Mutations in a minibinder against a Subtercola bulb-type lectin domain-containing protein

Target sequence: MNKYQKLAALFLVTASIVGGGLLPQAANAEASDVLVGWGNGDYVEYLPGYERVGSNGAKFAFQTDGNVVLYSSAGRPVWQSRTYGRGASKLSLQLDGNIVVYRADNTPLWSAGVSKHFSGYWSLRLSGTGASPRMTETNESSGSTTHWRIP

Starting binder, 84 residues: MKRVVKNLLREAYEQFVRPGGQRDDVEFILYLVKPDGDSFLEGYSEEEVRLIKEVRRVAKEVKAGKASPEELAKALEELLKELA

Backbone model:
Amino acid sequence: MNKYQKLAALFLVTASIVGGGLLPQAANAEASDVLVGWGNGDYVEYLPGYERVGSNGAKFAFQTDGNVVLYSSAGRPVWQSRTYGRGASKLSLQLDGNIVVYRADNTPLWSAGVSKHFSGYWSLRLSGTGASPRMTETNESSGSTTHWRIP
Amino acid sequence: MKRVVKNLLREAYEQFVRPGGQRDDVEFILYLVKPDGDSFLEGYSEEEVRLIKEVRRVAKEVKAGKASPEELAKALEELLKELA
């Protein structure tokens, strides 16, 4: 796993100064990541311990304590599901577009509250700067419309 | 639907080839090139289906450490070129 090595090279924000375009390279560039897609008969289910680090250094994690957290690149939690210590065992990206944290017995502990949708492509996207990351759930079949957003 | 998949494949390609490409980007590609029967694949030509299957094959090999990321990038480029 070398993503942090490559990301660390990106965080060596160089004082690369050539023309007017290099200051944006030295600034906190905004991410435009698709973290995961699902739908059209395929749902996604994560276990505790799942995490993704975006191109801006922010981290989305379903932690072993059961919490779901979006961290800034500095490691500061900017959003959480507040599901720690409650037996959370699954983070489900559902066919209806809802995102739900469940216990093993399927007791829901938290949900995004997304309205039911039957078809199409869903995605979780990460955007914003490392210091101010954002995540959205979008329906790609409807022109990338936003259905849930954090923080 | 074909346009949605094309747009998502282009996004996946760009995300895959940029510095810091991630193993999870291969999973998004694999999702987009699903087996026959996916309604989003309806209406593809024989050549498009062949290239979709080739991307799927190469992506699995990259995931297994048996092919290079450059090989997957090339397969994606050929598929994107063929998609209308």

The site is made of target strands and loops. It offers nonpolar surface at Val34, Gly37, Trp38 and Tyr121, acidic side chains at Asp33, Asp42 and Glu140, and basic ones at Arg52 and Arg125. The binder meets it mainly with helices 1 and 2. All structures and binding changes here are computed, not measured. Each candidate is made from, and compared with, the baseline, meaning the best design so far.

1. If the binder carried P19S, would its predicted binding get stronger? Yes, it would, and P19S joins the baseline. Neither proline nor serine makes a steady target contact at this helix 1 position, so direct contacts do not explain the gain. The pose shifts, and removing a proline may let the helix settle more comfortably.

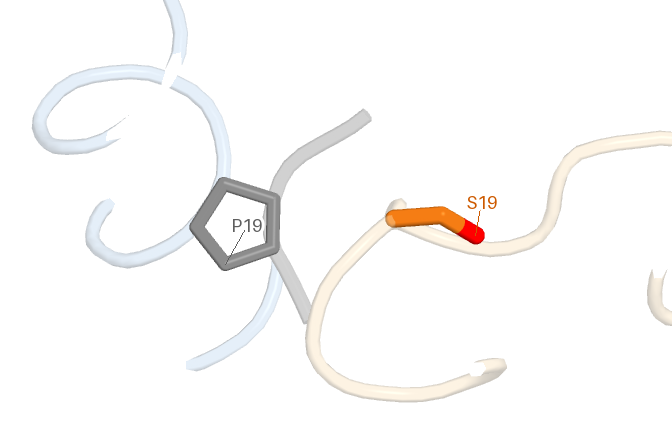
P19S is shown with the old side chain gray and the new one orange, while target residues, blue in close-ups, are too distant to appear. These views use one predicted model apiece and draw its polar contacts as dashes; only those that persist from model to model count as bonds in the text.

2. True or false: F28M strengthens predicted binding. False; it becomes far weaker. The binder's Phe28, in helix 2, rests against target Val34 and Gly37, whereas the methionine variant has no reliable placement. Glycine leaves the target backbone exposed, and a flat ring probably covers that surface better than a flexible chain.

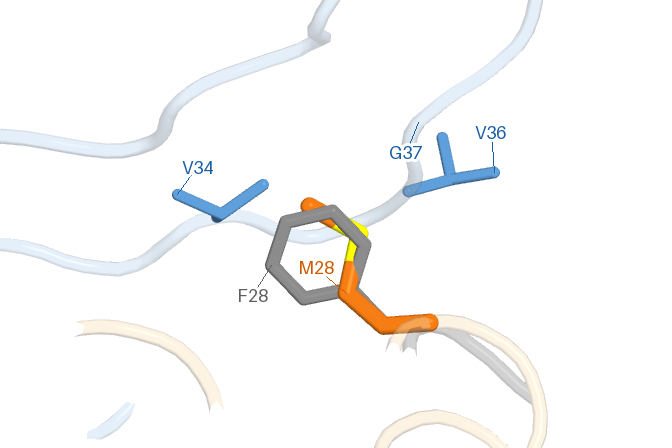
F28M is shown with target Val34, Val36 and Gly37.

3. Is V4I+Q15R+K74E predicted to bind worse than the baseline? Yes, far worse. In the baseline, binder Val4 touches target Tyr121 and Glu140, Gln15 hydrogen-bonds to the target's Val34 backbone, and Lys74 lies against target Tyr4. The variant's pose is uncertain, and this candidate alone cannot separate the three mutations.

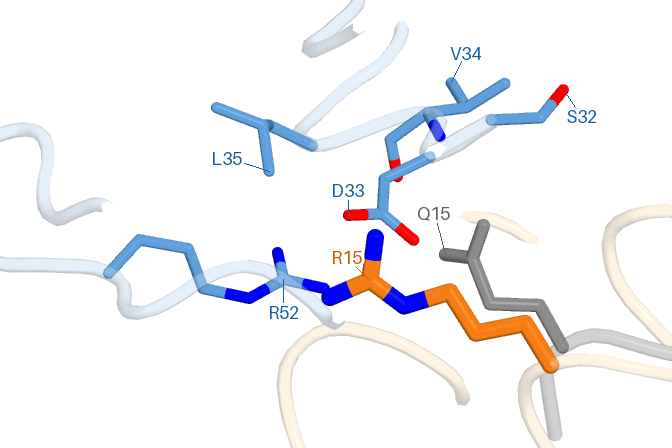
Q15R is shown with target Asp33, Val34 and Arg52.

4. Would R18Y make modelled binding stronger? No, it would weaken greatly. Arg18 in binder helix 1 forms a salt bridge with target Asp33. Tyrosine has no positive charge to offer that carboxylate, which may be why no convincing complex emerges.

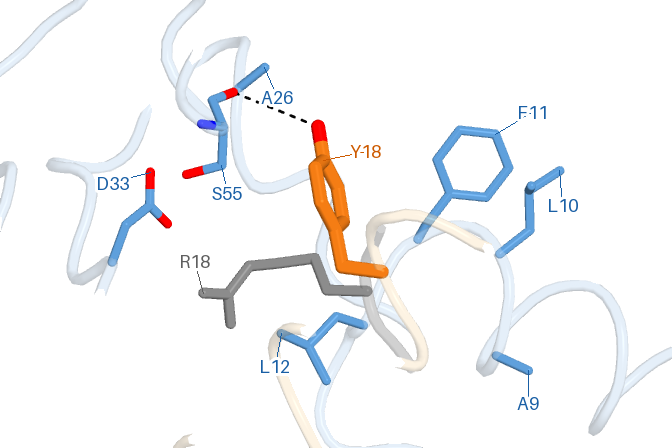
R18Y is shown with target residues including Phe11, Asp33 and Ser55.

5. True or false: Q15F improves computed binding. False; it falls sharply. A phenyl ring cannot reproduce the hydrogen bond from Gln15, in binder helix 1, to the target's Val34 backbone. The variant has no dependable pose, and both lost polarity and added bulk are plausible causes.

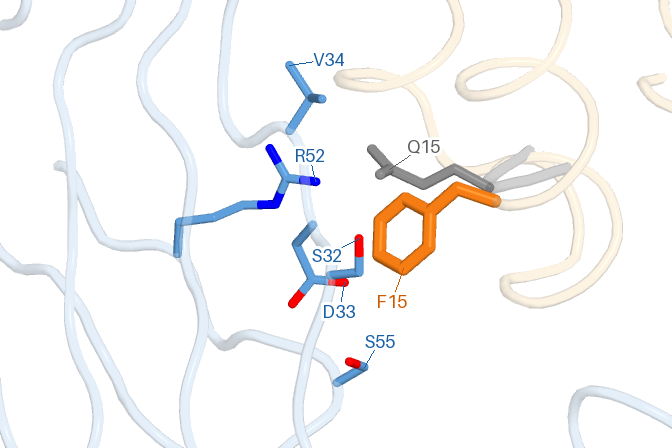
Q15F appears beside target Ser32, Asp33, Val34 and Arg52.

6. Is E11Q+D24V+K74E expected to bind worse than the baseline? Yes, much worse. The mutations remove the binder charges that pair Glu11 with target Arg125 and Asp24 with target Arg52, and reverse the charge of binder Lys74 beside target Tyr4. With the resulting pose unresolved, no single mutation can take the blame.

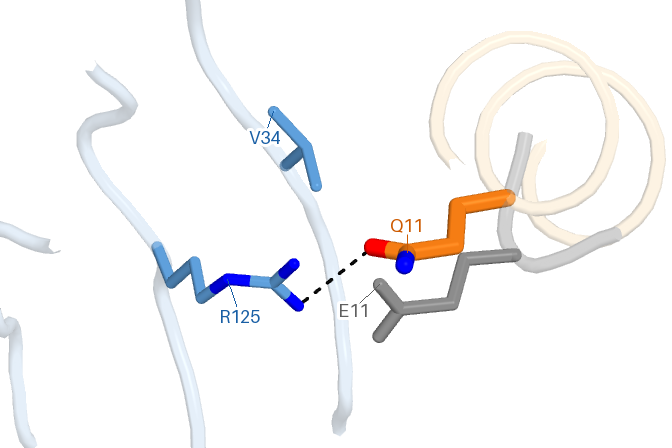
E11Q is shown with target Val34 and Arg125.

7. If the binder carried Q15L, would predicted binding get stronger? No, it would get far weaker. Leucine is close to glutamine in size, but its side chain cannot hydrogen-bond to the target's Val34 backbone, and the binder again lacks a clear placement. This suggests that bulk alone does not explain the phenylalanine result.

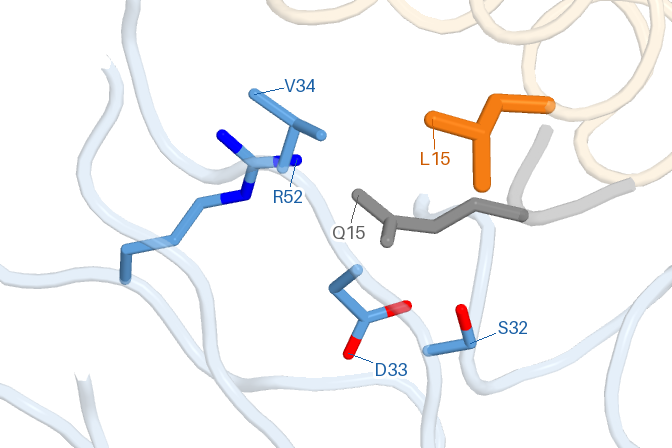
Q15L appears beside target Ser32, Asp33, Val34 and Arg52.

8. True or false: F28W+E70I+A73Y strengthens modelled binding. False; it gets weaker. Binder Trp28 still covers target Val34 and Gly37. In binder helix 4, position 70 trades target Tyr4 for Ala8, and Tyr73 gains contact with target Leu7. Meanwhile, binder Val4 leaves target Glu140, and binder Tyr31 loses its hydrogen bond to the target's Trp38 backbone. These losses may outweigh the added packing, though the responsible mutation is unknown.

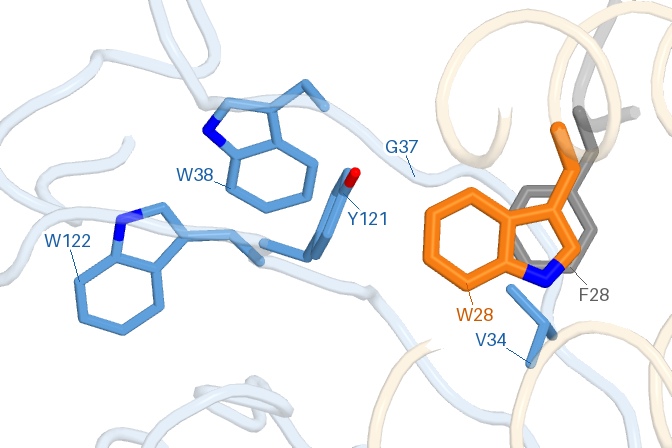
F28W is shown with target Val34, Gly37, Trp38 and Tyr121.

9. Is L8T+R18K+Q22K worse than the baseline in predicted binding? Yes, by a wide margin. In the baseline, binder Leu8 sits against target Tyr121 and Glu140, Arg18 pairs with target Asp33, and Gln22 grazes target Arg52. Threonine offers less nonpolar surface than leucine, and lysine keeps arginine's charge without its forked hydrogen-bonding group. Either could matter, but there is no trustworthy pose to consult.

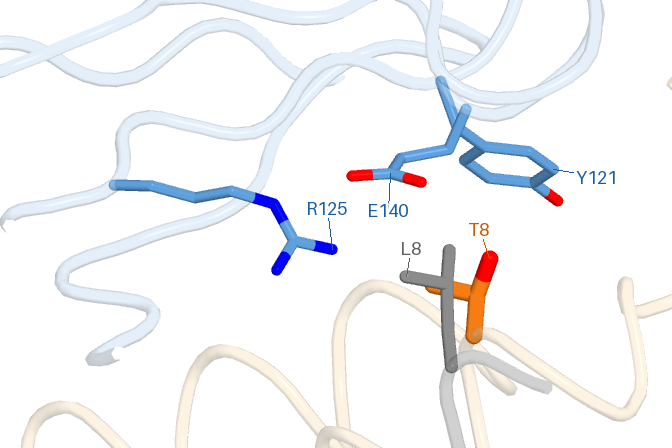
L8T is shown with target Tyr121, Arg125 and Glu140.

10. Would E11Q+D24V+Y31F make computed binding stronger? No, it would drop steeply. The binder gives up acids facing target Arg125 and Arg52. It also loses the hydroxyl of its Tyr31, a residue that contacts target Gly37, Trp38 and Tyr121 and hydrogen-bonds to the Trp38 backbone. The new pose is uncertain. Candidate 6 shares E11Q+D24V, which casts suspicion on that pair without isolating it.

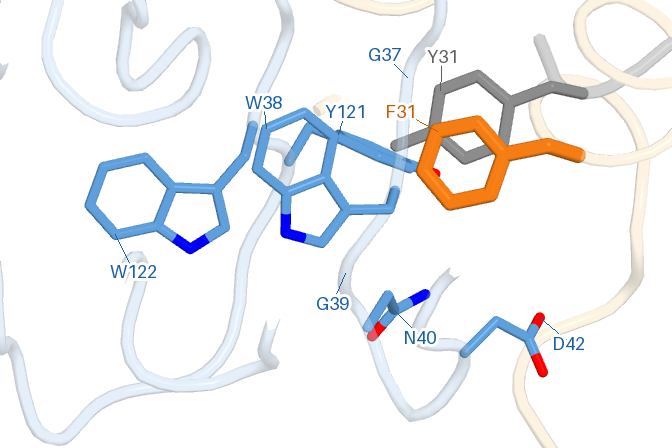
Y31F is shown with target Gly37, Trp38, Gly39 and Tyr121.

11. True or false: Q15R alone strengthens predicted binding. False; it becomes much weaker. Arginine can donate hydrogen bonds, but it is longer than glutamine and charged, and apparently cannot stand in for it at the target's Val34 backbone. No reliable complex results, so this mutation could by itself account for candidate 3.

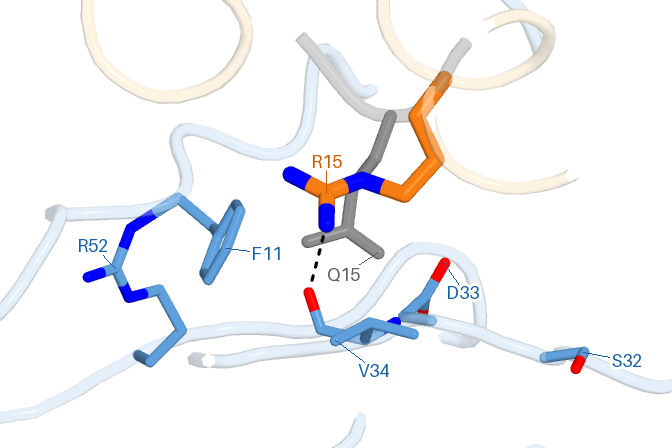
Q15R appears with target Phe11, Asp33, Val34 and Arg52.

12. Is A73V expected to bind worse than the baseline? No, it is about equivalent, and the baseline stays. Neither alanine nor valine holds a steady target contact at this helix 4 position. The pose shifts and binder Glu70 leaves target Tyr4, suggesting that this contact matters little.

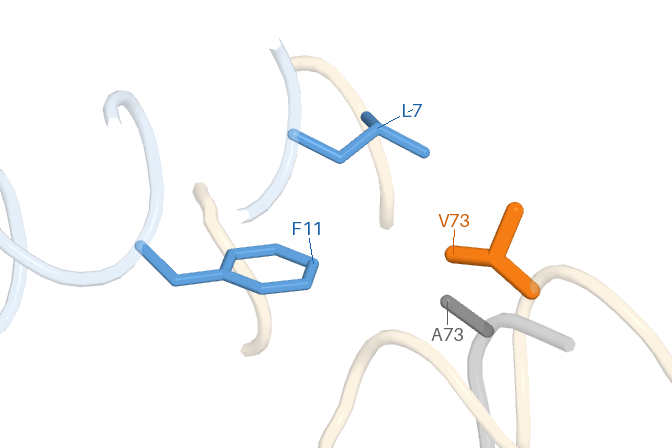
A73V is shown with target Leu7 and Phe11.

13. If the binder carried only E11Q, would modelled binding get stronger? No, it would stay about the same, and the mutation is not kept. Binder position 11 exchanges its salt bridge with target Arg125 for a hydrogen bond to the target's Ser32 backbone and contact with Val34. Binder Gln15 also picks up target Asp33. The trade appears even, so E11Q alone is unlikely to explain candidates 6 and 10.

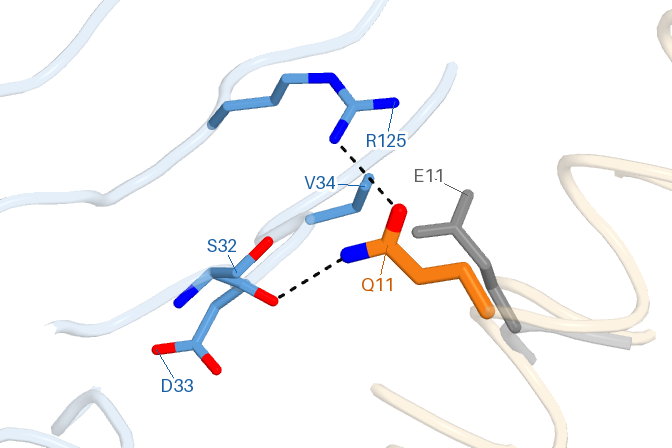
E11Q appears with target Ser32, Asp33, Val34 and Arg125.

14. True or false: N7R strengthens predicted binding. True, it improves, and N7R joins the baseline. Asn7 in binder helix 1 has no steady partner. The longer arginine forms a salt bridge with target Glu140 and hydrogen-bonds to that residue's backbone and to target Ser144 as the pose shifts. These gains seem to outweigh the nearby positive charge of target Arg125.

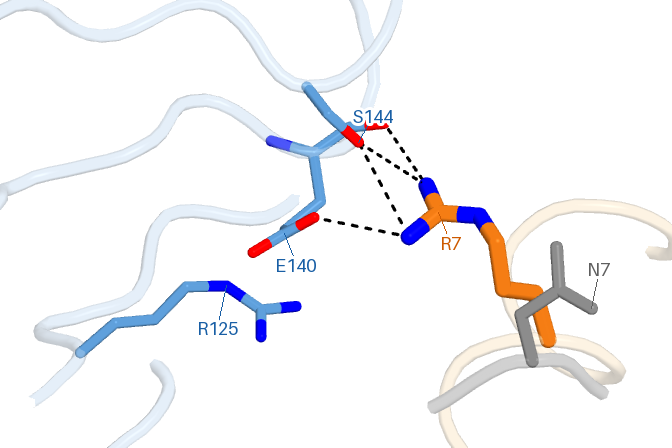
N7R is shown with target Arg125, Glu140 and Ser144.

15. Is Q22D+D24S+Y31V predicted to bind worse than the baseline? No, it is better, and all three mutations are carried forward. Binder loop position 22 goes from grazing target Arg52 to forming a salt bridge with it, while position 24 gives up its own bridge to that arginine. Binder Val31 keeps contact with target Trp38 and Tyr121 but loses Gly37 and tyrosine's hydrogen bonds to the target backbone. The relocated acid may suit the shifted pose, although no mutation can be credited separately.

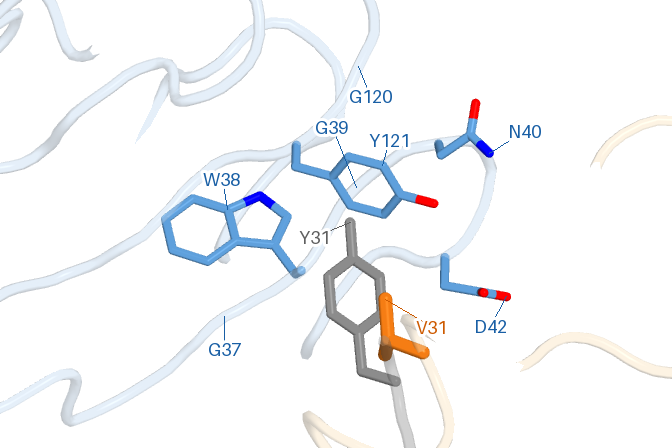
Y31V is shown with target Gly37, Trp38, Gly39 and Tyr121.

16. Would Q15R strengthen computed binding on this baseline? No, it would weaken it greatly. Binder Arg15 forms a salt bridge with target Asp33 and a hydrogen bond to the target's Val53 backbone. However, it loses glutamine's bond to the target's Val34 backbone and approaches the like charge of target Arg52. A new salt bridge apparently cannot make up for the fit of the neutral amide.

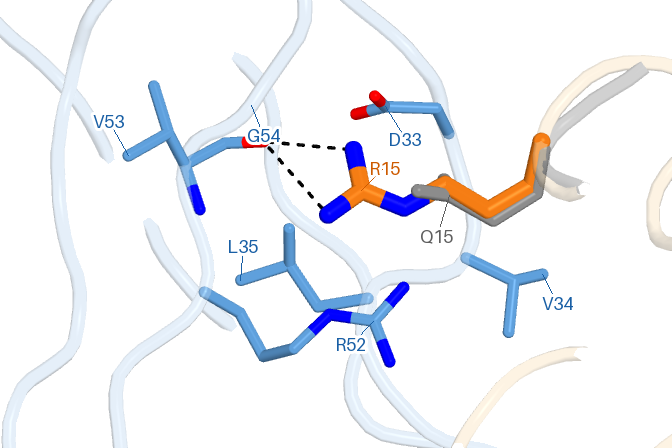
Q15R is shown with target Asp33, Val34, Arg52 and Val53.

17. True or false: M1G+V4W+D22L improves modelled binding. False; it gets far weaker. Binder Trp4 presses against target Tyr121, Glu140 and Ser141, which valine only brushes, but the pose shifts and binder positions 1, 5 and 8 all lose target Tyr121. Binder Leu22 cannot keep the salt bridge to target Arg52, though binder Ser24 gains a hydrogen bond there. Both disturbed packing and lost charge pairing may contribute.

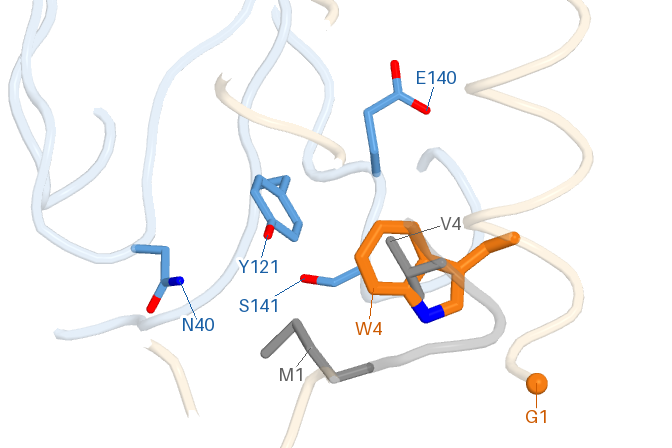
V4W and M1G are shown with target Asn40, Tyr121, Glu140 and Ser141.

18. Is E11V expected to bind worse than the baseline? Yes, it is worse. Valine removes a like charge near target Glu140, but it loses the salt bridge to target Arg125 and scarcely reaches target Val34. Binder Asp22 also loses packing against target Arg52. Since glutamine is tolerated on an earlier baseline, position 11 may need reach and polarity more than charge itself.

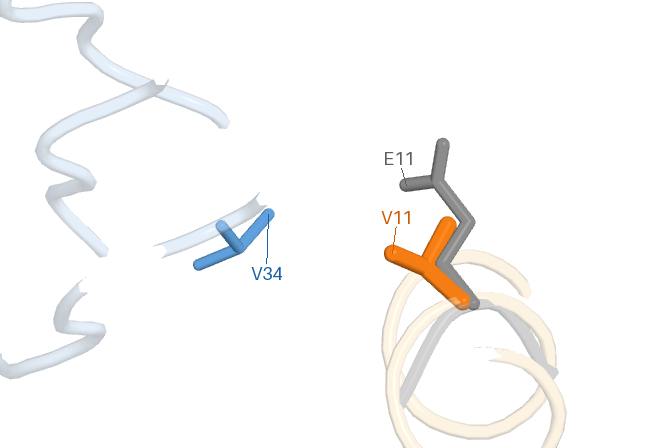
E11V is shown with target Val34.

The best design overall is candidate 15, which carries N7R+P19S+Q22D+D24S+Y31V. Its interface is modelled with confidence, and it is predicted to bind far better than the start.

Final sequence: MKRVVKRLLREAYEQFVRSGGDRSDVEFILVLVKPDGDSFLEGYSEEEVRLIKEVRRVAKEVKAGKASPEELAKALEELLKELA

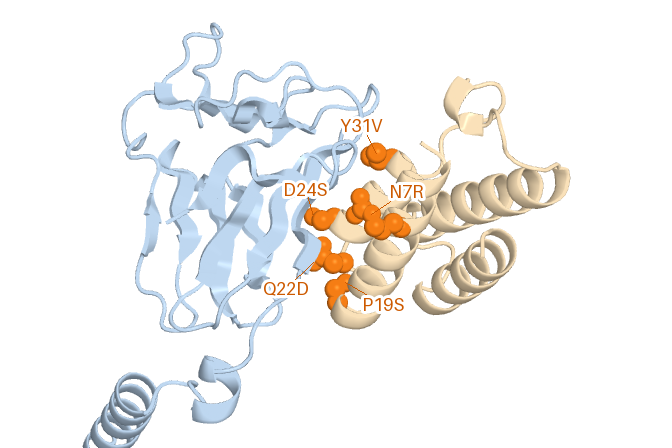
The final complex is shown with the target pale blue, the binder pale orange and side chains that differ from the start as orange spheres.

The predictions favor a binder that covers the target's nonpolar patch. Binder Phe28 lies over target Val34 and Gly37, while binder Met1, Val5, Leu8, Val31 and Leu32 gather around target Tyr121. An aromatic ring appears to suit position 28, whereas valine can serve at 31, at least alongside the mutations at 22 and 24.

Around that patch, they favor well-matched polar side chains: a neutral amide at binder position 15 for the target's Val34 backbone, arginines at 7 and 18 for target Glu140 and Asp33 respectively, and a long polar residue at 11. The final binder also meets target Arg52 with Asp22 and Asp25, and target Asp42 with Lys34. At binder position 19, serine is preferred to proline despite having no steady contact.

The mutations to avoid, by these predictions, are phenylalanine, leucine or arginine at binder position 15, tyrosine at 18, methionine at 28 and valine at 11. Replacing an acid that faces target Arg52 with a nonpolar residue also looks risky, though that evidence comes only from combined mutations.